# Minibinder mutations against an acidobacterial DinB-like protein

Target, a DinB-like domain-containing protein from unclassified Acidobacteriota: MGTSDVCSGCGLGAGRQRCQDLFTDVSLRVRALAWTDSLKTWRLMHDVYALQHPADLCTSYAELIVHLGGVAWALEHDGSERGHRALAQLAARPDWQHAPYPPAPGWPDGRGSILVNSLETLSEPLLLVAGIDRWARATWLAYAPLQATARDWIQQASPITPAGRR

Starting design, a 73-residue minibinder: DRLLRILRLARERGRLTSKDYHKFRASFYASWARSDSDDPEAVLDKAFLRFLEDNGLVPPSNPDDEEEEEKER

Here is the predicted structure of the unmutated complex.
């Protein structure tokens, strides 16, 4: 049921409100995990969700730096909060206020083949963490045209780590 | 831990909308970017507490009444 009420952001057949509710409920489960990297997983799922709902949650170049840069940081680096802070500081520069927003991934491929409902039934903590990783990787793949750009943002932001200043 | 129980209870009672939750996350990202703290968990927990207070989901501290009865162990 719900085939006529598709989420306009990610394509979930159960509709936008259900999509938002599932994401919120899963994010609270993730935040409650006793897993030592729960904050990293929590941040990753928020970045992924925003990239699948850009009209609502990723509406500016600065927000794209935070979210797509954040996924690149989590998947290709250590996902540390230090790196996320660096990306947020880069995104906060006024330079991006009027930067042209690049094209979002189009349909029919959408913004990733895996959607938030895939997490609903993953009750075991390690399975949920792995599911979020798969969700992130599918979304990253859908953003392939912008992957090089996201890596460039990370290079621009990385000087905040003094030892990593190469 | 207490903040997460309050947040979950507010969610179950319909007092925490998904839209408001997403505004909270944007506020956390901005706060973290401006923060000098080396403890992101503390910054996040403070942001959660502030969010709960701003939305009337955490009563003002009222330990005097309940604490007297519970100190008996």
């Amino acid at each position: 049921m719900g085939t006529s009420d598709v989420c306009s952001g990610c394509g979930l057949g159960a509709g936008r409100q259900r999509c938002q509710d599932l994401f919120t409920d899963v994010s609270l489960r993730v935040r409650a995990l006793a897993w030592t990297d729960s904050l990293k997983t929590w941040r990753l799922m928020h970045d992924v969700y925003a990239l699948q709902h850009p009209a609502d949650l990723c509406t500016s170049y600065a927000e794209l730096i935070v979210h797509l840069g954040g996924v690149a940081w989590a998947l290709e680096h250590d996902g540390s909060e230090r790196g996320h802070r660096a990306l947020a500081q880069l995104a906060a520069r006024p330079d991006w206020q009027h930067a042209p927003y690049p094209p979002a991934p189009g349909w029919p491929d959408g913004r990733g083949s895996i959607l938030v409902n895939s997490l609903e039934t993953l009750s075991e903590p390690l399975l949920l963490v792995a599911g979020i990783d798969r969700w992130a990787r599918a979304t990253w793949l859908a953003y392939a045209p912008l992957q090089a750009t996201a890596r460039d943002w990370i290079q621009q932001a990385s000087p905040i780590t003094p030892a990593g200043r190469r | 831990d207490r903040l997460l129980r309050i947040l979950r209870l507010a969610r179950e009672r319909g007092r925490l909308t998904s839209k408001d939750y997403h505004k909270f996350r944007a506020s956390f990202y901005a706060s973290w970017a401006r923060s000098d703290s080396d403890d992101p968990e503390a910054v996040l927990d403070k942001a959660f507490l502030r969010f709960l207070e701003d939305n009337g989901l955490v009563p003002p501290s009222n330990p005097d009444d309940e604490e007297e009865e519970e100190k008996e162990r």

The site was a helical surface of the target, with an acidic patch (D21, D25), a largely nonpolar stretch (L28, W35, L39, W42) bordered by R31, R43 and H46, and an edge formed by E81 and R85. Three binder helices lay against it. All structures and binding outcomes described here were computed, not measured.

Each candidate was made from the best design so far, called the working design, and compared with it. Mutations always refer to the binder.

## The acidic patch and the W42 surface

L4Y/R11M/Y21H replaced a leucine against target R31 and A32, an arginine paired with target D21 and D25, and a tyrosine hydrogen-bonded to target S27 and W42. Its predicted grip was looser than before. No reliable pose emerged, and the mutations could not be judged separately.

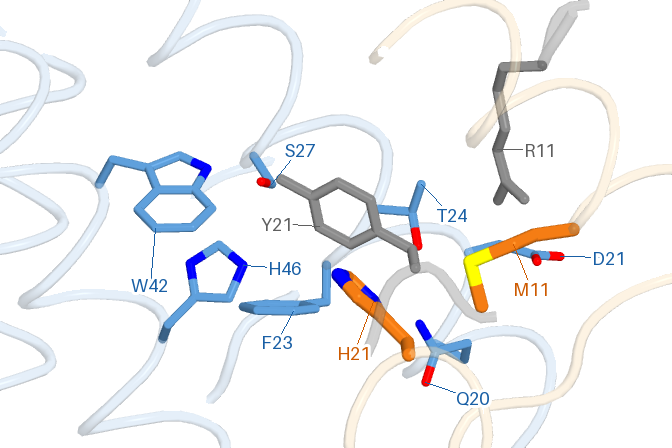
Y21H and R11M near target D21, T24, S27 and W42, with old side chains gray, new ones orange and target residues blue. Dashes in these pictures mark polar contacts in a single prediction; the text goes by what most predictions agree on, which may be fewer bonds.

S18L removed a serine that hydrogen-bonded to target D21, T24 and the Q20 backbone. Predicted binding placed it far below the working design. Its placement was uncertain; leucine may have given up those bonds without finding a compensating fit.

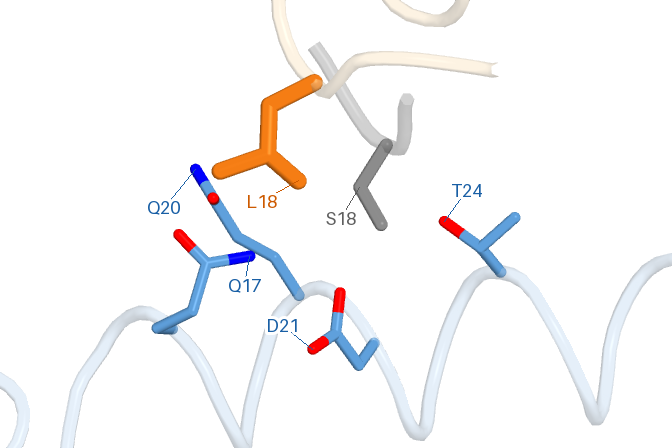
S18L laid onto the earlier pose, with target Q20, D21 and T24.

Y29F/S31A changed a tyrosine lying against target R43 and H67 and a serine with no lasting contact. Set against the working design, it showed superior computed binding and was adopted. F29 met target W42, R43 and H46, and binder D38 gained a salt bridge to target R82. Losing the hydroxyl may have helped the ring settle beside W42, although S31A could have contributed.

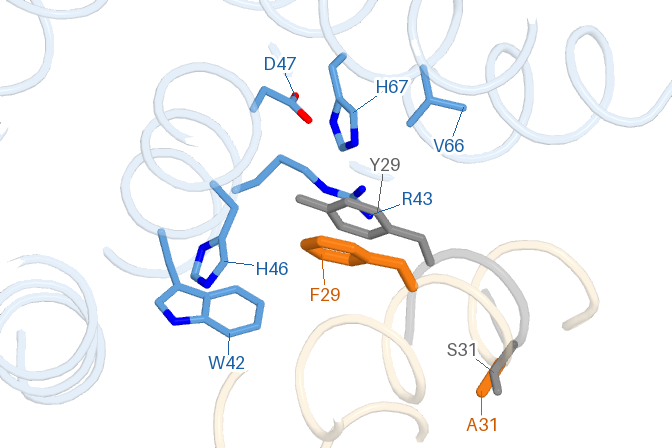
Y29F and S31A with target W42, R43, H46 and H67.

R11K shortened the residue that bridged target D21 and D25 and touched T24 and L28. The modelled grip loosened. Lysine kept only the T24 contact, suggesting that positive charge alone could not replace arginine's reach and forked head group.

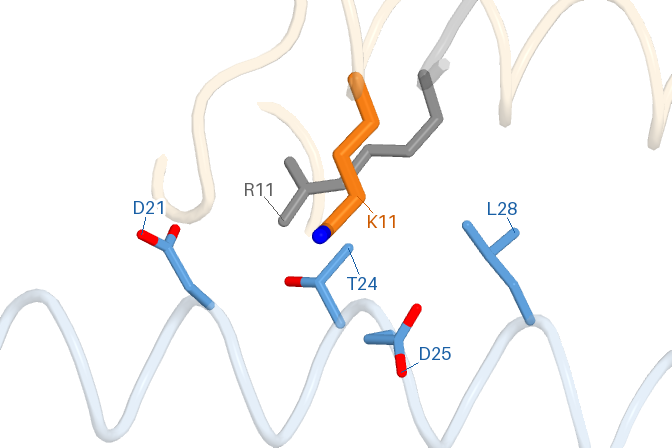
R11K with target D21, T24, D25 and L28.

R25V replaced an arginine resting on target H46. It ranked above the working design in predicted binding and was carried forward. Valine touched both target H46 and W42, and a compact nonpolar group probably suited these rings better than a long, charged one.

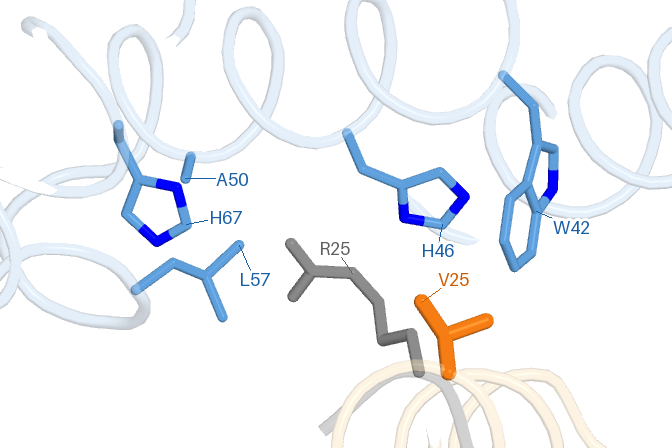
R25V with target W42 and H46.

## Helix 2 and the start of helix 3

Y21R/E41P altered the tyrosine lying across target T24, S27 and L28 and a glutamate paired with target R31. Its computed binding was far inferior, with no dependable pose. Losing the ring or placing proline in helix 3 could each have been responsible.

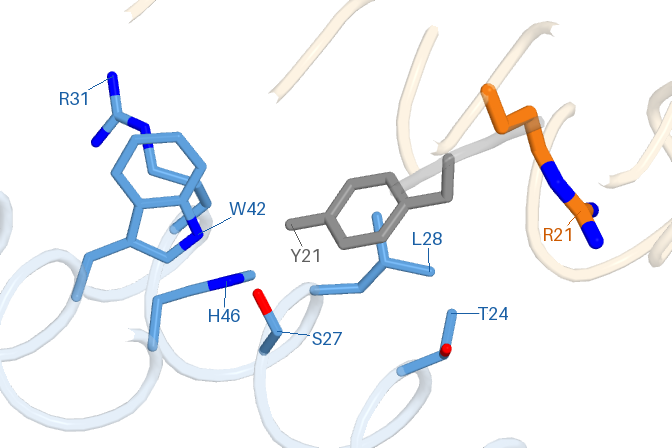
Y21R laid onto the earlier pose, with target T24, S27, L28 and W42.

F29D/W32K/A33L changed residues that met, respectively, target W42, R43 and H46; E81 and R85; and Q89. The predicted grip was far looser. D29 only grazed target H67, L33 skimmed A88 and A92, and K32 approached the like-charged R43. Exchanging two aromatic rings for charges probably removed important packing.

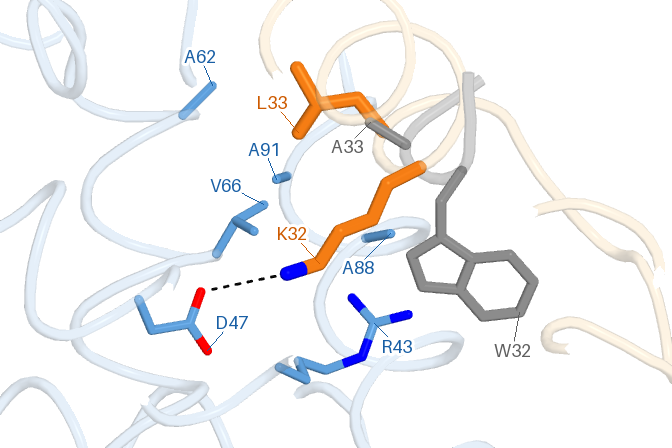
W32K and A33L with target R43, D47 and A88, the old binder laid onto the new pose.

S37A/P40V changed a loop serine whose backbone bonded to target R85 and a proline against target L39 and E81. Modelled binding placed it level with the working design, which was retained. Both new residues kept these contacts, as expected for a backbone bond and a small nonpolar replacement.

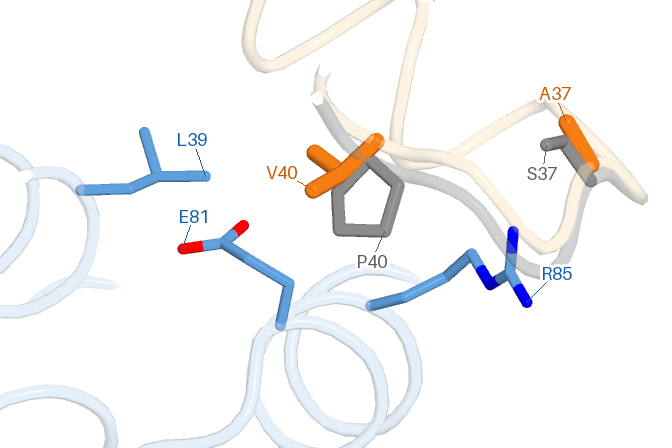
P40V and S37A with target L39, E81 and R85.

Y21F/P40I altered the same proline and removed the tyrosine hydroxyl, at a residue bonded to target S27 and W42. Its predicted binding was inferior. Both positions still packed as before, but F21 made neither hydrogen bond. Since valine had been tolerated at 40, the hydroxyl was the likelier cause, though isoleucine's extra bulk was not excluded.

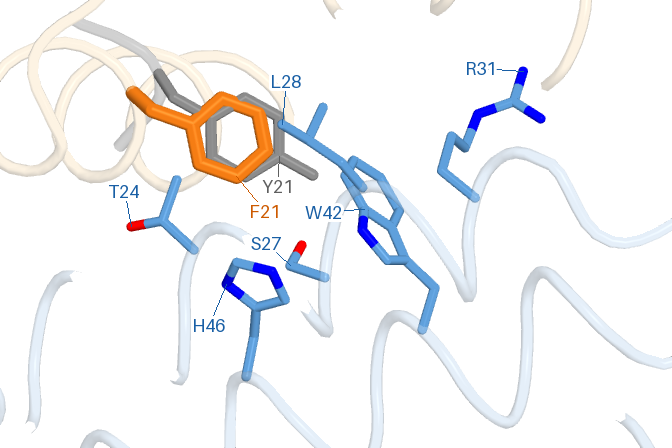
Y21F with target T24, S27, L28 and W42.

Y21R/D36E/L44Y replaced that tyrosine, an aspartate grazing target R85, and a leucine against target R31 and W42. The computed grip was much looser. R21 touched target T24 and L28 without the tyrosine's hydrogen bonds, E36 made no lasting contact, and Y44 added target W35. Binder R11 also lost target D21, so the disturbance apparently reached helix 1.

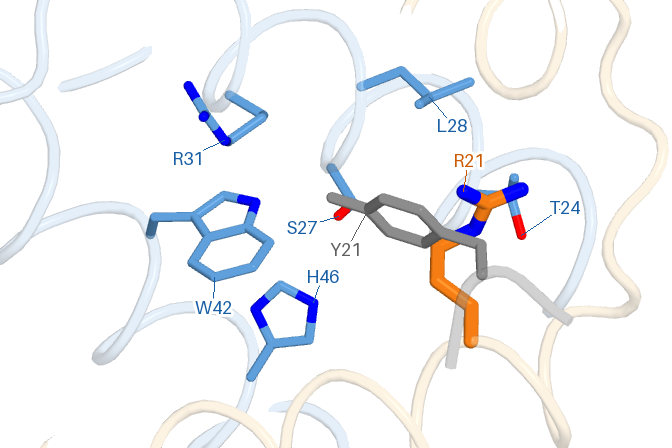
Y21R with target T24, S27, L28 and W42.

S18N enlarged the serine that touched target Q20 and bonded to D21 and T24. Predicted binding was level with the working design, and the mutation was not kept. Asparagine preserved both bonds, apparently filling the same polar role.

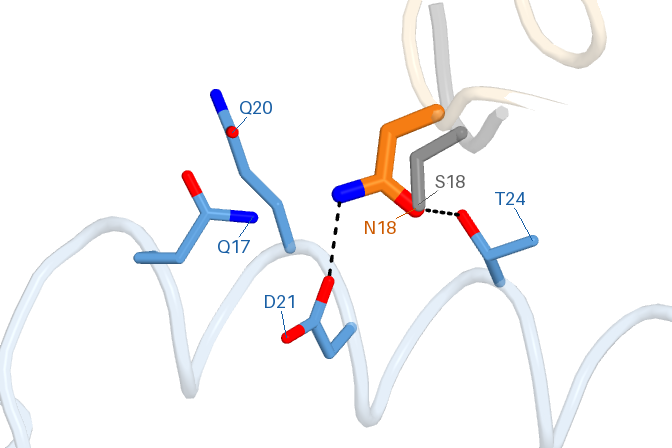
S18N with target Q20, D21 and T24.

Y21F/E41R/L44M changed the tyrosine bonded to target S27 and W42, the glutamate paired with R31, and the leucine against R31 and W42. Its modelled binding proved inferior. F21 again lacked the hydrogen bonds, R41 had no stable partner, and M44 retained only W42. Repulsion between R41 and target R31 may have added to the cost.

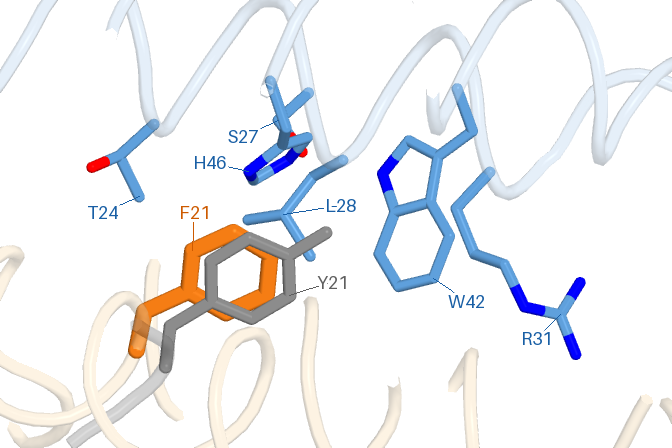
Y21F with target T24, S27, L28 and W42.

## The R31 and W35 flank and neighbouring sites

E41Q neutralized the glutamate that paired with target R31 and touched L39. The predicted grip tightened, and this became the working design. Glutamine hydrogen-bonded to target R31 and W35 and lay against W35, while binder D1 took up a salt bridge with R31. A neutral amide probably suited a position shared between an arginine and an indole ring.

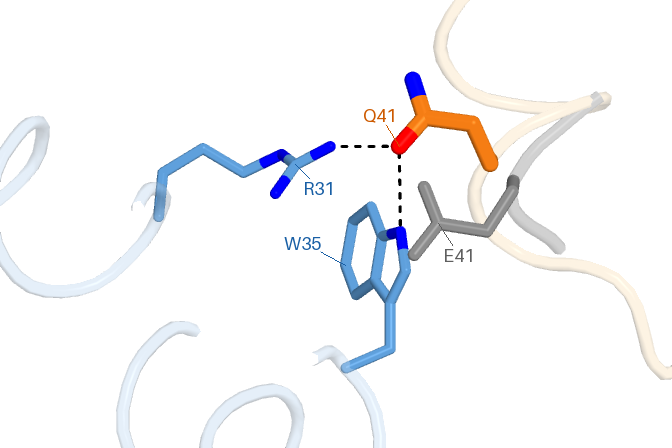
E41Q with target R31 and W35, the old binder laid onto the new pose.

R11K was tested in this new background, where the arginine still engaged target D21, T24 and D25. It fell below the working design in computed binding. Lysine held D21 and T24 but missed D25, again suggesting that it spanned the acidic patch less well.

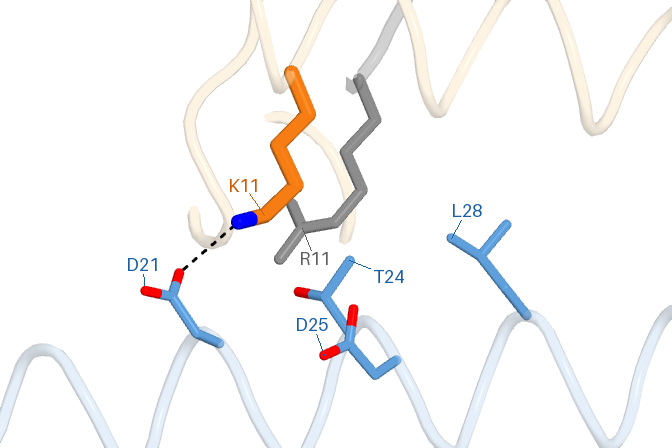
R11K with target D21, T24 and D25.

D1R/L44I changed the aspartate paired with target R31 and the leucine against R31, W35 and W42. Its predicted binding was inferior. R1 merely brushed W35, and I44 lost that contact. Reversing a charge near R31 was a plausible cause, but this candidate could not separate the two mutations.

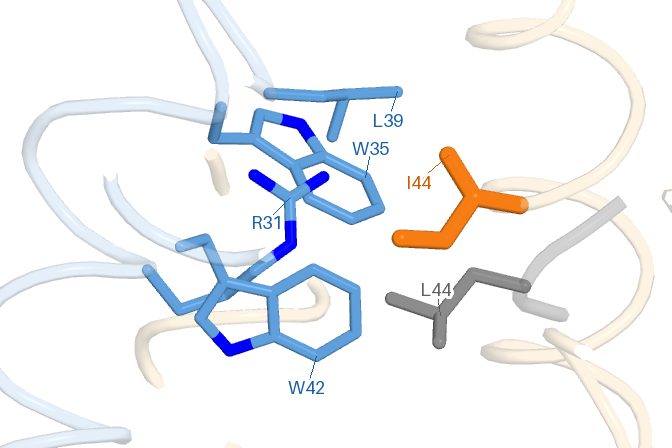
L44I with target R31, W35 and W42.

A26S changed a helix 2 residue with no persistent target contact. The modelled grip was essentially unchanged, and the mutation was set aside. Serine likewise found no partner.

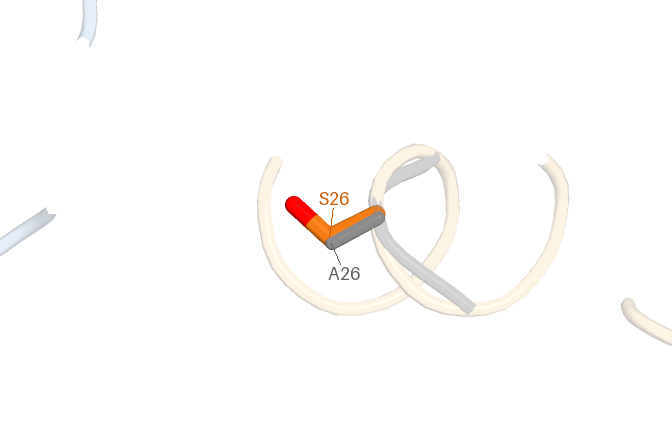
A26S, with no target residue close enough to be drawn.

L44I alone altered the leucine against target R31, W35 and W42. It stood level with the working design in predicted binding and was not adopted. Isoleucine kept all three contacts, pointing to D1R as the main liability in the earlier pair.

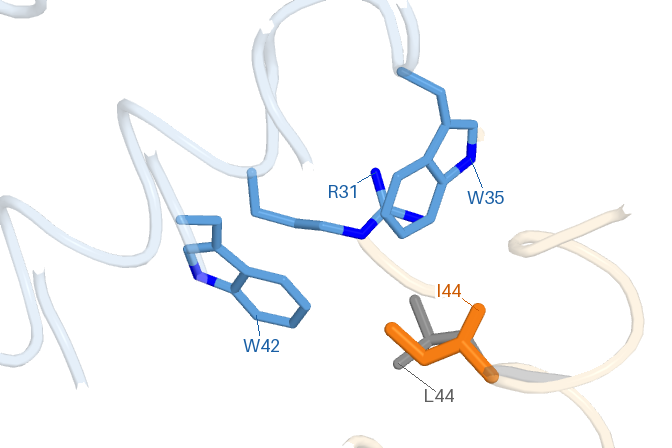
L44I with target R31, W35 and W42.

## The ends and face of helix 2, with helix 1

A10L/S18I/A33L replaced an alanine with no lasting contact, the serine bonded to target D21 and T24, and an alanine grazing target R85 and A88. Its computed binding was superior, and all three mutations were carried forward. L10 stayed off the target, I18 packed against target Q20, F23 and Y49, and L33 lay against E81, H84 and R85. Binder R8 took over target D25 from R11, and D1 released R31.

Added packing at both ends of helix 2 may have outweighed the lost polar bonds, though no single mutation could be credited. The contacts did not explain why position 18 accepted isoleucine after S18L had fared so poorly; branching or the changed background may have mattered.

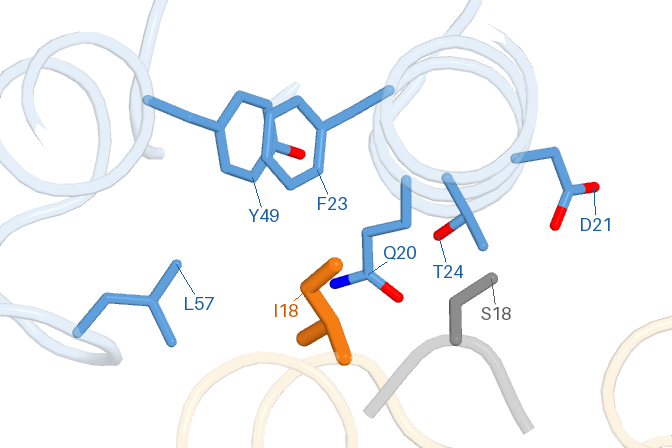
S18I with target Q20, F23, T24 and Y49.

L7W/F29K replaced a leucine against target L28 and the phenylalanine against target L39, W42 and R43. The predicted grip was far looser, and no credible pose was obtained. Tryptophan may have crowded L28, or lysine may have lost the ring's packing while bringing positive charge near R43.

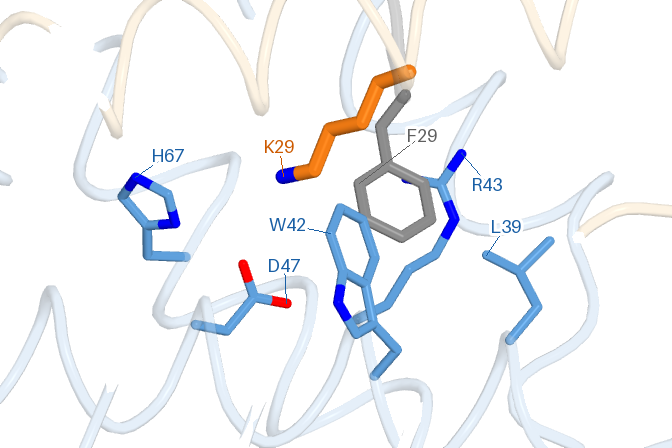
F29K with target L39, W42 and R43.

## The interface as a whole

The best design carried A10L/S18I/R25V/Y29F/S31A/A33L/E41Q. Its predicted binding was far better than that of the starting design, with a confidently modelled interface.

Final design: DRLLRILRLLRERGRLTIKDYHKFVASFFAAWLRSDSDDPQAVLDKAFLRFLEDNGLVPPSNPDDEEEEEKER

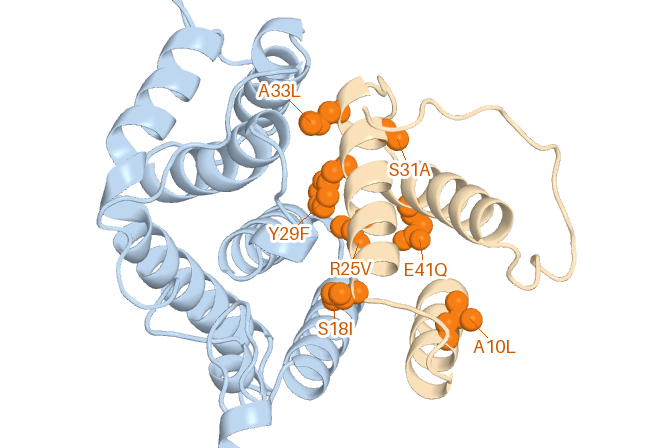
The final complex, with the target pale blue, the binder pale orange and side chains that differ from the start as orange spheres.

The predictions favored a nonpolar and aromatic face on helix 2, with binder V25, F28, F29 and W32 covering target W35, L39, W42 and H46. Helix 3 supported it with leucine or isoleucine at 44 and a neutral glutamine at 41, beside target R31 and W35. On helix 1, leucines 4 and 7 met target R31, A32 and L28, while arginines 8 and 11 served the acidic patch.

Tyrosine was favored at 21, packing by target T24 and L28 and bonding to S27, although it was only ever replaced alongside other mutations. Position 18 accepted either serine or asparagine for hydrogen bonding or, together with L10 and L33, isoleucine for packing against target F23 and Y49.

The predictions disfavored lysine at 11 and, in the background tested, leucine at 18. With less certainty, because these mutations came in groups, they also disfavored charges at 29 and 32 and new positive residues near target R31.